Student: The target is Mini-ribonuclease 3 from Bacillota.

Target sequence: MQKEELSKDPHLLNPLVLAFLGDATYSHCVRYHLIAKGLVKPNVLHKTANQYVSAKAQANILLTLMPLFTEEEAAVVRRGRNAKSGSSAKNADIIDYRHATAFEALVGYLYLCGKEERLAEIMEQAFAIVEGVYGHE

Starting binder: NEEAKEKERKKTLSLLRFGLRSFKKGYVSFARMMKFAKKEAKNPNPEVRKLAKKQIKEVKAIEAARRAAQ

Co-folded model of the target and the binder:
Amino acid sequence: MQKEELSKDPHLLNPLVLAFLGDATYSHCVRYHLIAKGLVKPNVLHKTANQYVSAKAQANILLTLMPLFTEEEAAVVRRGRNAKSGSSAKNADIIDYRHATAFEALVGYLYLCGKEERLAEIMEQAFAIVEGVYGHE
Amino acid sequence: NEEAKEKERKKTLSLLRFGLRSFKKGYVSFARMMKFAKKEAKNPNPEVRKLAKKQIKEVKAIEAARRAAQ
């Protein structure tokens, strides 16, 4: 998948850069998940995906999982919440937007660090939170 | 309203189980897991309280074993 070596440790990257990648990474995981569930109609895929990737959904995921992040993860989240962007989602609560950015920064961070197992676990919980379906525990 | 309570119960039980797995794998610290479990040991739902109290005992036992092995 990646063919290039990072010039900086992910710890040193601007949290908005981490969120830039995390937005794409999370969207990829959502789309794969929906296809795996058997959703094959393009308009249904796009409409359903929005329920997972909205600022409100991502904020809810972040706040729900926050007590159970590692100290390293919590630090990335704090940096992401405090990051300032030149543009804000006009239809989203500013608080939701900042939390969504923090969630995406965390996703991008874990991806760049190669923490695939931890990222997969967080994705599993994220999807369960959005869906309200908590399978066998 | 009953549906909302049931959904919240299932969500909280799932979080407790995720937290314990995270603690066992070394992701979540003893302090964070204990804080979360102790909070949920006061949860209005008796099933949540029962699981949280069981996890407090298990987390303490695991931490003690880890310190003995140091």

Tutor: Every structure and binding outcome here comes from a model's prediction, not from measurement.

Student: What happens when the binder takes Lys10→Asp and Phe18→Leu?

Tutor: Predicted binding is greatly reduced, and the model cannot place this mutant reliably. Both positions are in the binder's first helix. Lys10 lies against target Tyr134, while Phe18 rests on target Leu65, Leu68 and Gln125. Shorter side chains may cover these surfaces poorly, and aspartate also reverses a charge, but neither edit is isolated. The starting design remains our template, the best so far.

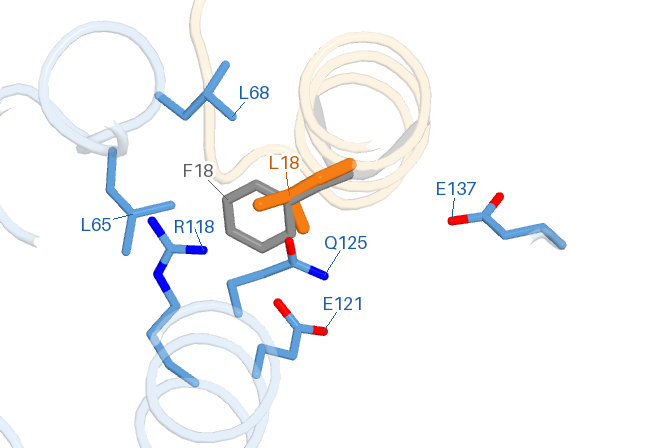
Phe18→Leu near target Leu65, Leu68 and Gln125, with the old side chain gray, the new one orange and target residues blue. In every panel, a dashed line is a polar contact in that particular model; a bond that most other predictions lack is treated as absent in the text.

Student: What about Lys10→Arg with Phe30→Tyr?

Tutor: Predicted binding improves, and both edits enter the template. Arg10 keeps lysine's length of reach, positive charge and contact with target Tyr134. Position 30, in the second helix, has no lasting target contact as either residue. Arginine's flat tip can suit an aromatic neighbor, but the contacts don't reveal which edit helps.

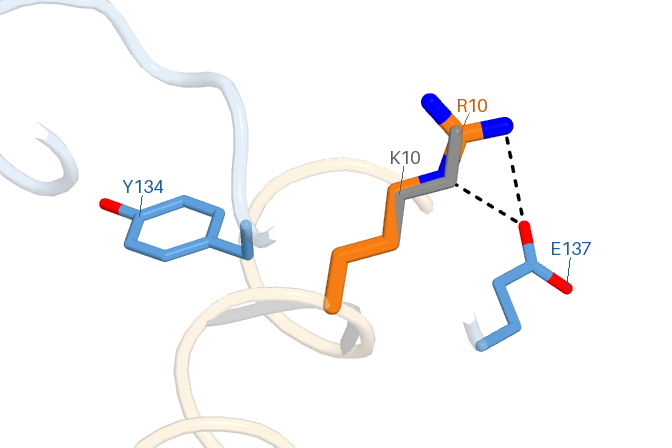
Lys10→Arg beside target Tyr134 and Glu137.

Student: And Lys25→Arg with Tyr27→Ser?

Tutor: By the model, this mutant is less likely to bind, so the template stays. Binder Lys25 forms salt bridges with target Glu117 and Glu121, whereas arginine keeps only the second. In the binder's loop, Ser27 still touches target Arg118 but trades tyrosine's hydrogen bond to Glu117 for one to Glu121. Losing both links to Glu117 may outweigh a new hydrogen bond between binder Ser14 and target Gln125.

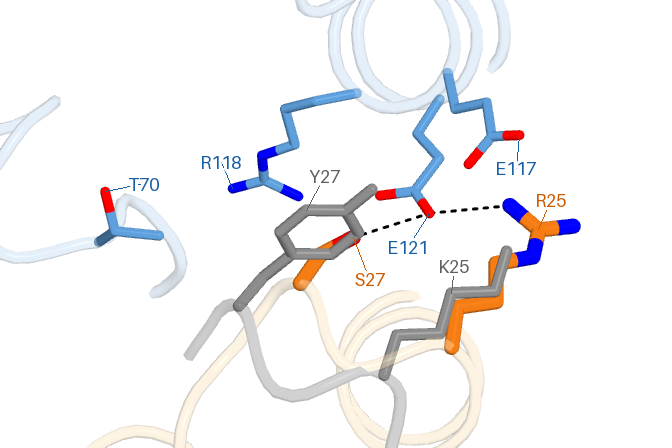
Lys25→Arg and Tyr27→Ser with target Glu117, Arg118 and Glu121.

Student: How do Arg21→Trp and Phe36→Trp fare?

Tutor: Predicted binding falls sharply, and neither is kept. Arg21 only grazes the target, while Trp21 lies against its Gln125, Ala128 and Tyr134. Trp36, in the second helix, meets target Pro67 and Leu68 as phenylalanine does. Elsewhere, binder Leu15, Ser22 and Lys25 lose their links to target Leu68, Arg118 and Glu117, respectively. The added bulk seems to shift the binder at the expense of existing contacts.

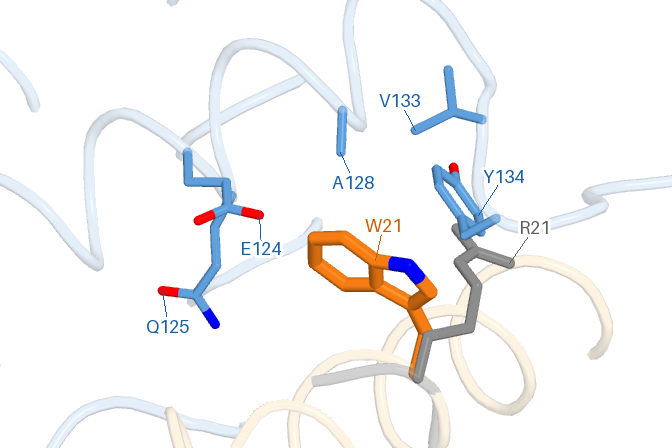
Arg21→Trp near target Gln125, Ala128 and Tyr134, with the old binder overlaid on the new pose.

Student: What does Phe18→Ser do alone?

Tutor: It greatly reduces predicted binding, leaving no dependable pose, and is dropped. The template's Phe18 spans target Leu65, Leu68, Glu121 and Gln125. A small polar serine could hardly cover those leucines, which suggests this position needs a large hydrophobic side chain.

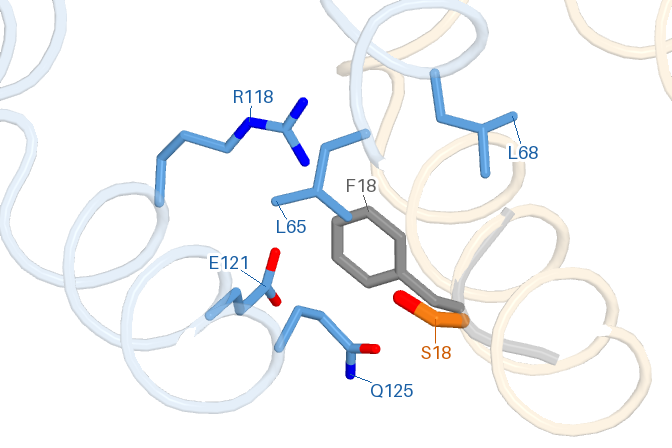
Phe18→Ser overlaid on the template's pose, near target Leu65, Leu68 and Gln125.

Student: Suppose we take Arg9→Leu and Lys11→Arg?

Tutor: The mutant is far less likely to bind, by the model, and its placement is uncertain. Binder Arg9 has no stable target contact, while Lys11 lies against target Thr64 and Tyr134. Arginine's broader tip might fit badly there, or Leu9 might affect the helix itself. The contacts don't settle it, and we keep the template.

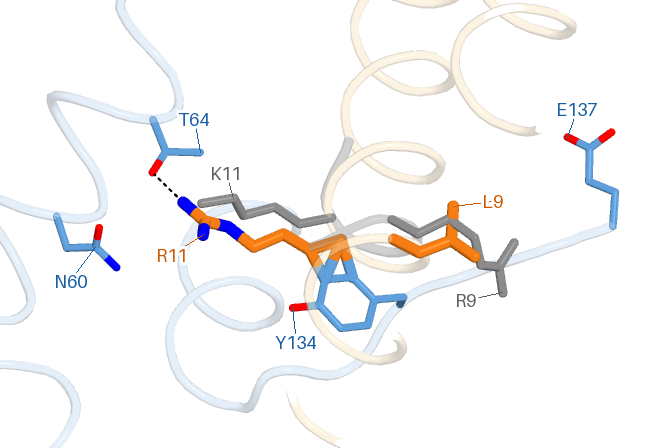
Arg9→Leu and Lys11→Arg, with target Thr64 and Tyr134.

Student: What comes of Gly19→Arg and Tyr27→Val?

Tutor: Predicted binding is much reduced, with no trustworthy pose, so both are discarded. Binder Gly19 just brushes target Leu68, possibly leaving little room for arginine. Valine also lacks the hydroxyl and ring with which Tyr27 bonds to target Glu117 and leans on Arg118. Either edit could be responsible.

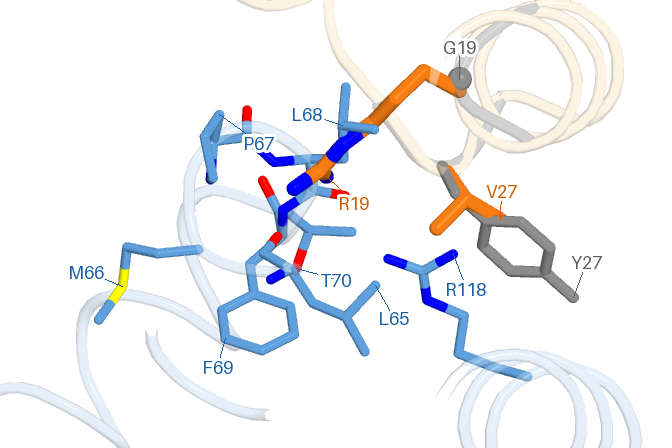
Gly19→Arg and Tyr27→Val overlaid on the template's pose, near target Leu68, Thr70 and Arg118.

Student: Does Lys7→Arg matter?

Tutor: Predicted binding is essentially unchanged, and the template keeps lysine. Early in the first helix, Lys7 only skims target Tyr134, and arginine skims Gly132 too. Such light contact probably makes the two interchangeable.

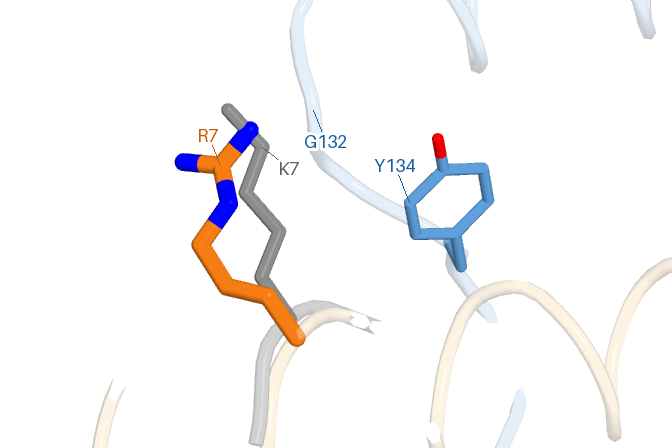
Lys7→Arg near target Gly132 and Tyr134.

Student: How about Lys11→Ala with Phe36→Asp?

Tutor: The model rates binding far less likely and finds no settled pose, so the template stands. Alanine lacks the long chain that Lys11 lays against target Thr64 and Tyr134. Aspartate puts a charge where Phe36 covers the nonpolar target residues Pro67 and Leu68. Both look costly, though their effects can't be separated.

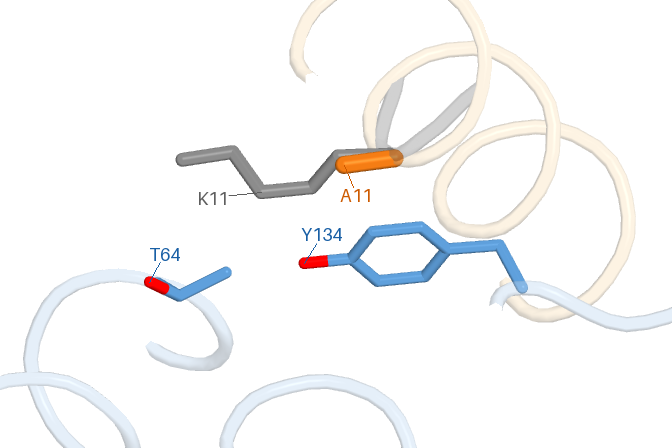
Lys11→Ala overlaid on the template's pose, beside target Thr64 and Tyr134.

Student: What is the effect of Ser14→Ala?

Tutor: Predicted binding is improved, and Ala14 joins the template. Both residues sit against target Tyr134, and binder Arg10 loses its contact with that ring in this mutant. Alanine favors a helix and offers a small nonpolar surface, either of which could explain the gain.

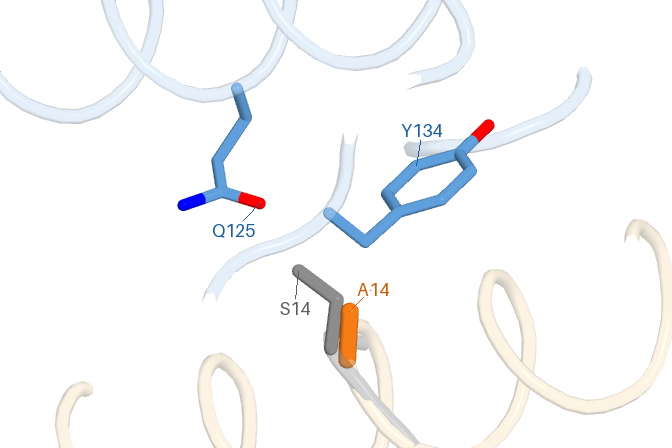
Ser14→Ala with target Gln125 and Tyr134.

Student: And Phe18→Trp?

Tutor: This mutant is more likely to bind, by the model, and becomes the template. Trp18 retains phenylalanine's contacts with target Leu65, Leu68 and Gln125 and extends to Arg118 and Ile122. The larger ring system probably fills this patch more completely, consistent with the loss seen with serine.

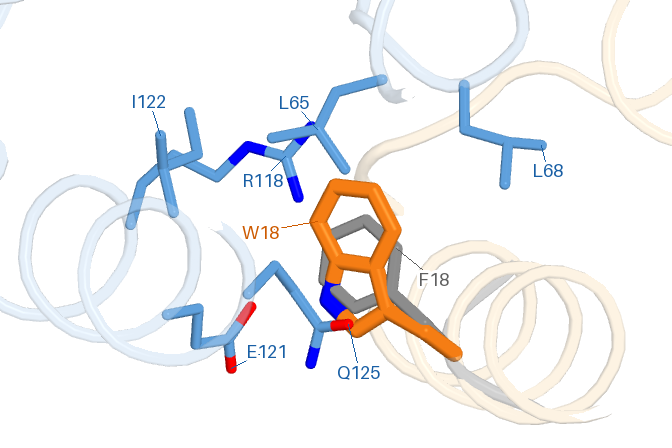
Phe18→Trp among target Leu65, Leu68, Arg118, Ile122 and Gln125.

Student: Where does Lys25→Glu lead?

Tutor: To a large drop in predicted binding, so Lys25 stays. Its salt bridges to target Glu117 and Glu121 give way to a negative charge near Glu121. Binder Arg21 gains a salt bridge to target Glu124, and binder Arg32 a hydrogen bond to the backbone of target Phe69. These apparently cannot offset turning attraction into repulsion.

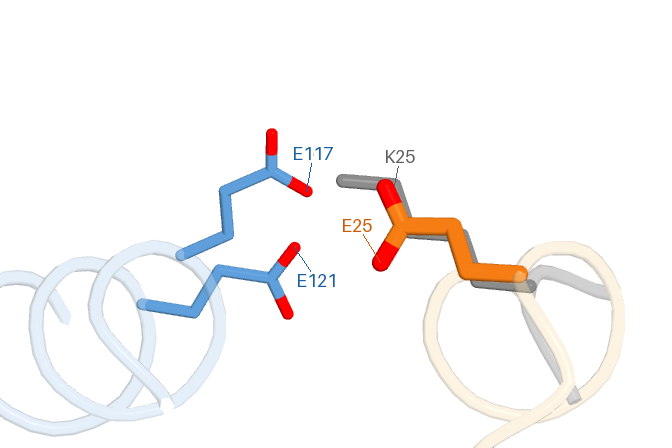
Lys25→Glu facing target Glu117 and Glu121.

Student: What about Val28→Ala and Arg32→Pro?

Tutor: Predicted binding is greatly reduced, the pose is unreliable, and neither edit survives. Alanine offers target Leu68 less surface than the loop's Val28 does. Binder Arg32, although near the like charge of target Arg78, makes a salt bridge with Glu71 and a hydrogen bond to the Met66 backbone. Proline can supply neither and may distort the second helix, though the blame could be shared.

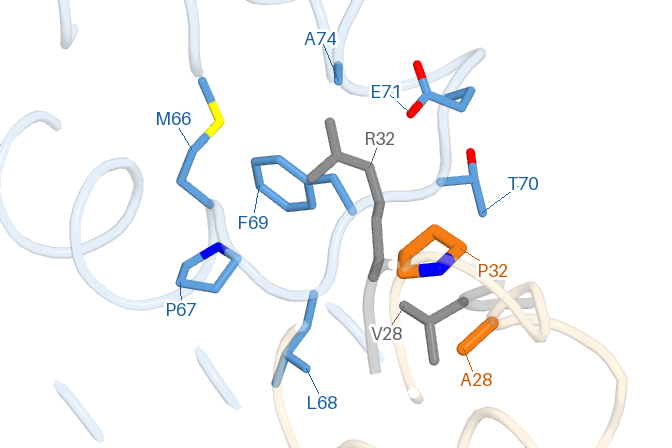
Val28→Ala and Arg32→Pro with target Met66, Leu68 and Glu71.

Student: What does Lys7→Arg do on the present template?

Tutor: It leaves predicted binding about level and isn't adopted. Either side chain makes only glancing contact with target Tyr134. Binder Arg32 loses its hydrogen bond to the target's Met66 backbone, with no evident cost.

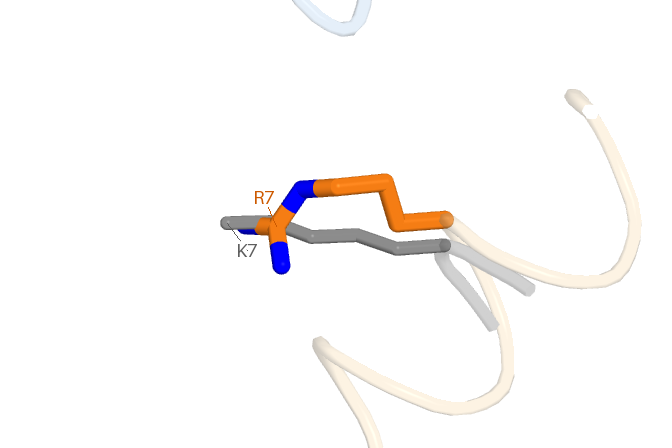
Lys7→Arg, with no target residue close enough to be drawn.

Student: How does the mutant with Val28→Thr and Glu40→Gln do?

Tutor: Its predicted binding is improved, and both edits carry forward. Threonine has roughly valine's shape, so it stays against target Leu68 while adding a hydrogen bond to that residue's backbone. Position 40 has no regular target contact before or after, and binder Trp18 loses touch with target Ile122. The new bond is a plausible cause, but removing Glu40's charge may also contribute.

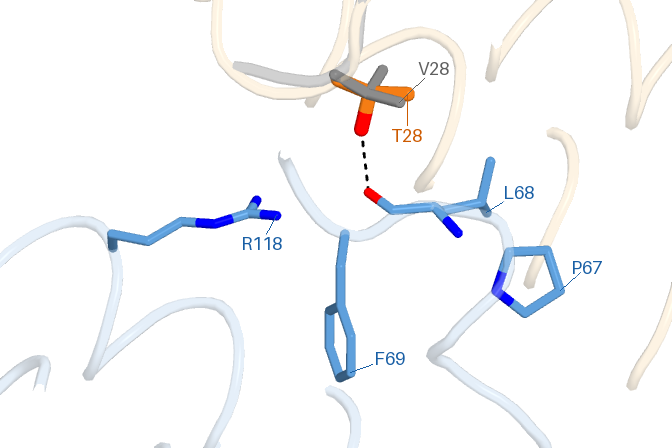
Val28→Thr beside target Pro67, Leu68 and Phe69.

Student: And Arg21→Ser with Thr28→Phe?

Tutor: By the model, binding becomes much less likely, so the template holds. Ser21 gives up arginine's faint contact with target Gln125. Phe28 still meets target Leu68 but cannot make threonine's hydrogen bond. Binder Trp18 leaves target Arg118 for Ala128, Ile129 and Tyr134, while binder Ser22 and Arg17 lose target Arg118 and Glu137, respectively. The bulky ring may displace the binder, though it isn't tested alone.

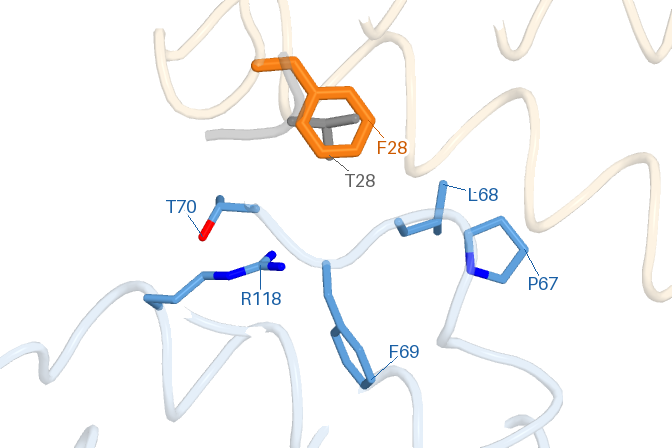
Thr28→Phe near target Leu68, Thr70 and Arg118.

Student: What happens with Trp18→Phe and Tyr27→Glu?

Tutor: Predicted binding drops steeply, with no convincing placement, and both are rejected. Trp18→Phe reverses an earlier gain, but earlier templates dock well with phenylalanine. That casts suspicion on Glu27, which removes a ring lying against target Thr70 and Arg118 and brings negative charge toward Glu117. This remains an inference from a paired change.

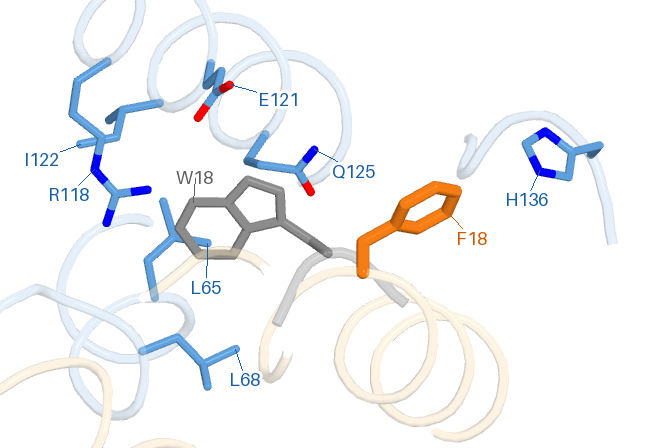
Trp18→Phe overlaid on the template's pose, near target Leu65, Leu68, Arg118 and Gln125.

Student: What about Ala14→Asp?

Tutor: Predicted binding is strongly reduced, so alanine stays. Asp14 still touches target Tyr134 and adds a hydrogen bond to the Gly135 backbone. However, binder Trp18 moves from target Leu68 and Arg118 toward Ala128, Ile129 and Tyr134, and binder Ser22 loses its bond to Arg118. A larger, charged group here seems to pull the helix out of position.

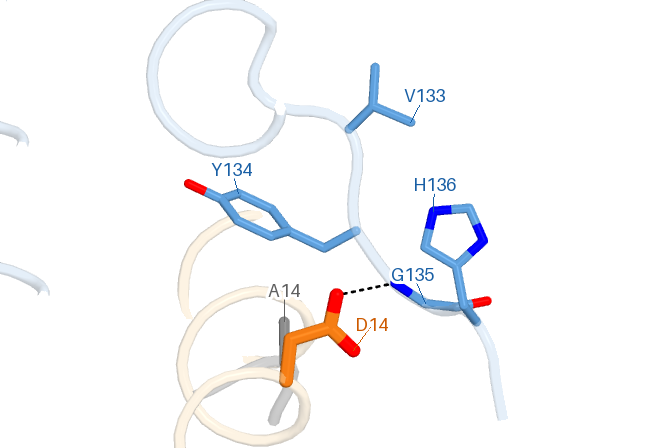
Ala14→Asp beside target Tyr134 and Gly135.

Student: Which design comes out best overall?

Tutor: The template carrying Lys10→Arg, Ser14→Ala, Phe18→Trp, Val28→Thr, Phe30→Tyr and Glu40→Gln. Its predicted binding is greatly improved over the start, and its interface is modelled with confidence.

Final binder: NEEAKEKERRKTLALLRWGLRSFKKGYTSYARMMKFAKKQAKNPNPEVRKLAKKQIKEVKAIEAARRAAQ

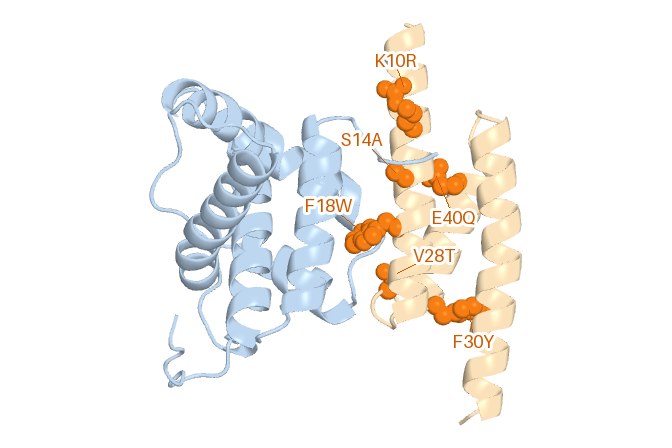
The final complex, with the target pale blue, the binder pale orange and side chains that differ from the start as orange spheres.

Student: So what does this target want from a binder?

Tutor: The predictions favor a large aromatic side chain at binder position 18, with tryptophan the best tried, covering target Leu65, Leu68, Arg118 and Gln125. They also favor a small nonpolar residue at 14 against target Tyr134, and a positive lysine at 25 between target Glu117 and Glu121.

With less certainty, because the edits come in pairs, they favor long basic side chains at 10 and 11 by target Tyr134, tyrosine at 27 against Arg118, threonine at 28 bonding to the Leu68 backbone, arginine at 32 for Glu71, and phenylalanine at 36 over Pro67 and Leu68. Binder Leu15, Arg17 and Ser22, never edited, add contacts with target Leu68, Glu137 and Arg118, respectively.

The clearest things to avoid are a small polar residue at 18 and negative charge at 14 or 25. Extra bulk at 19, 21, 28 or 36 and proline at 32 are suspect too. In these predictions, a new contact tends to help only when the binder stays seated on target Leu68 and Arg118.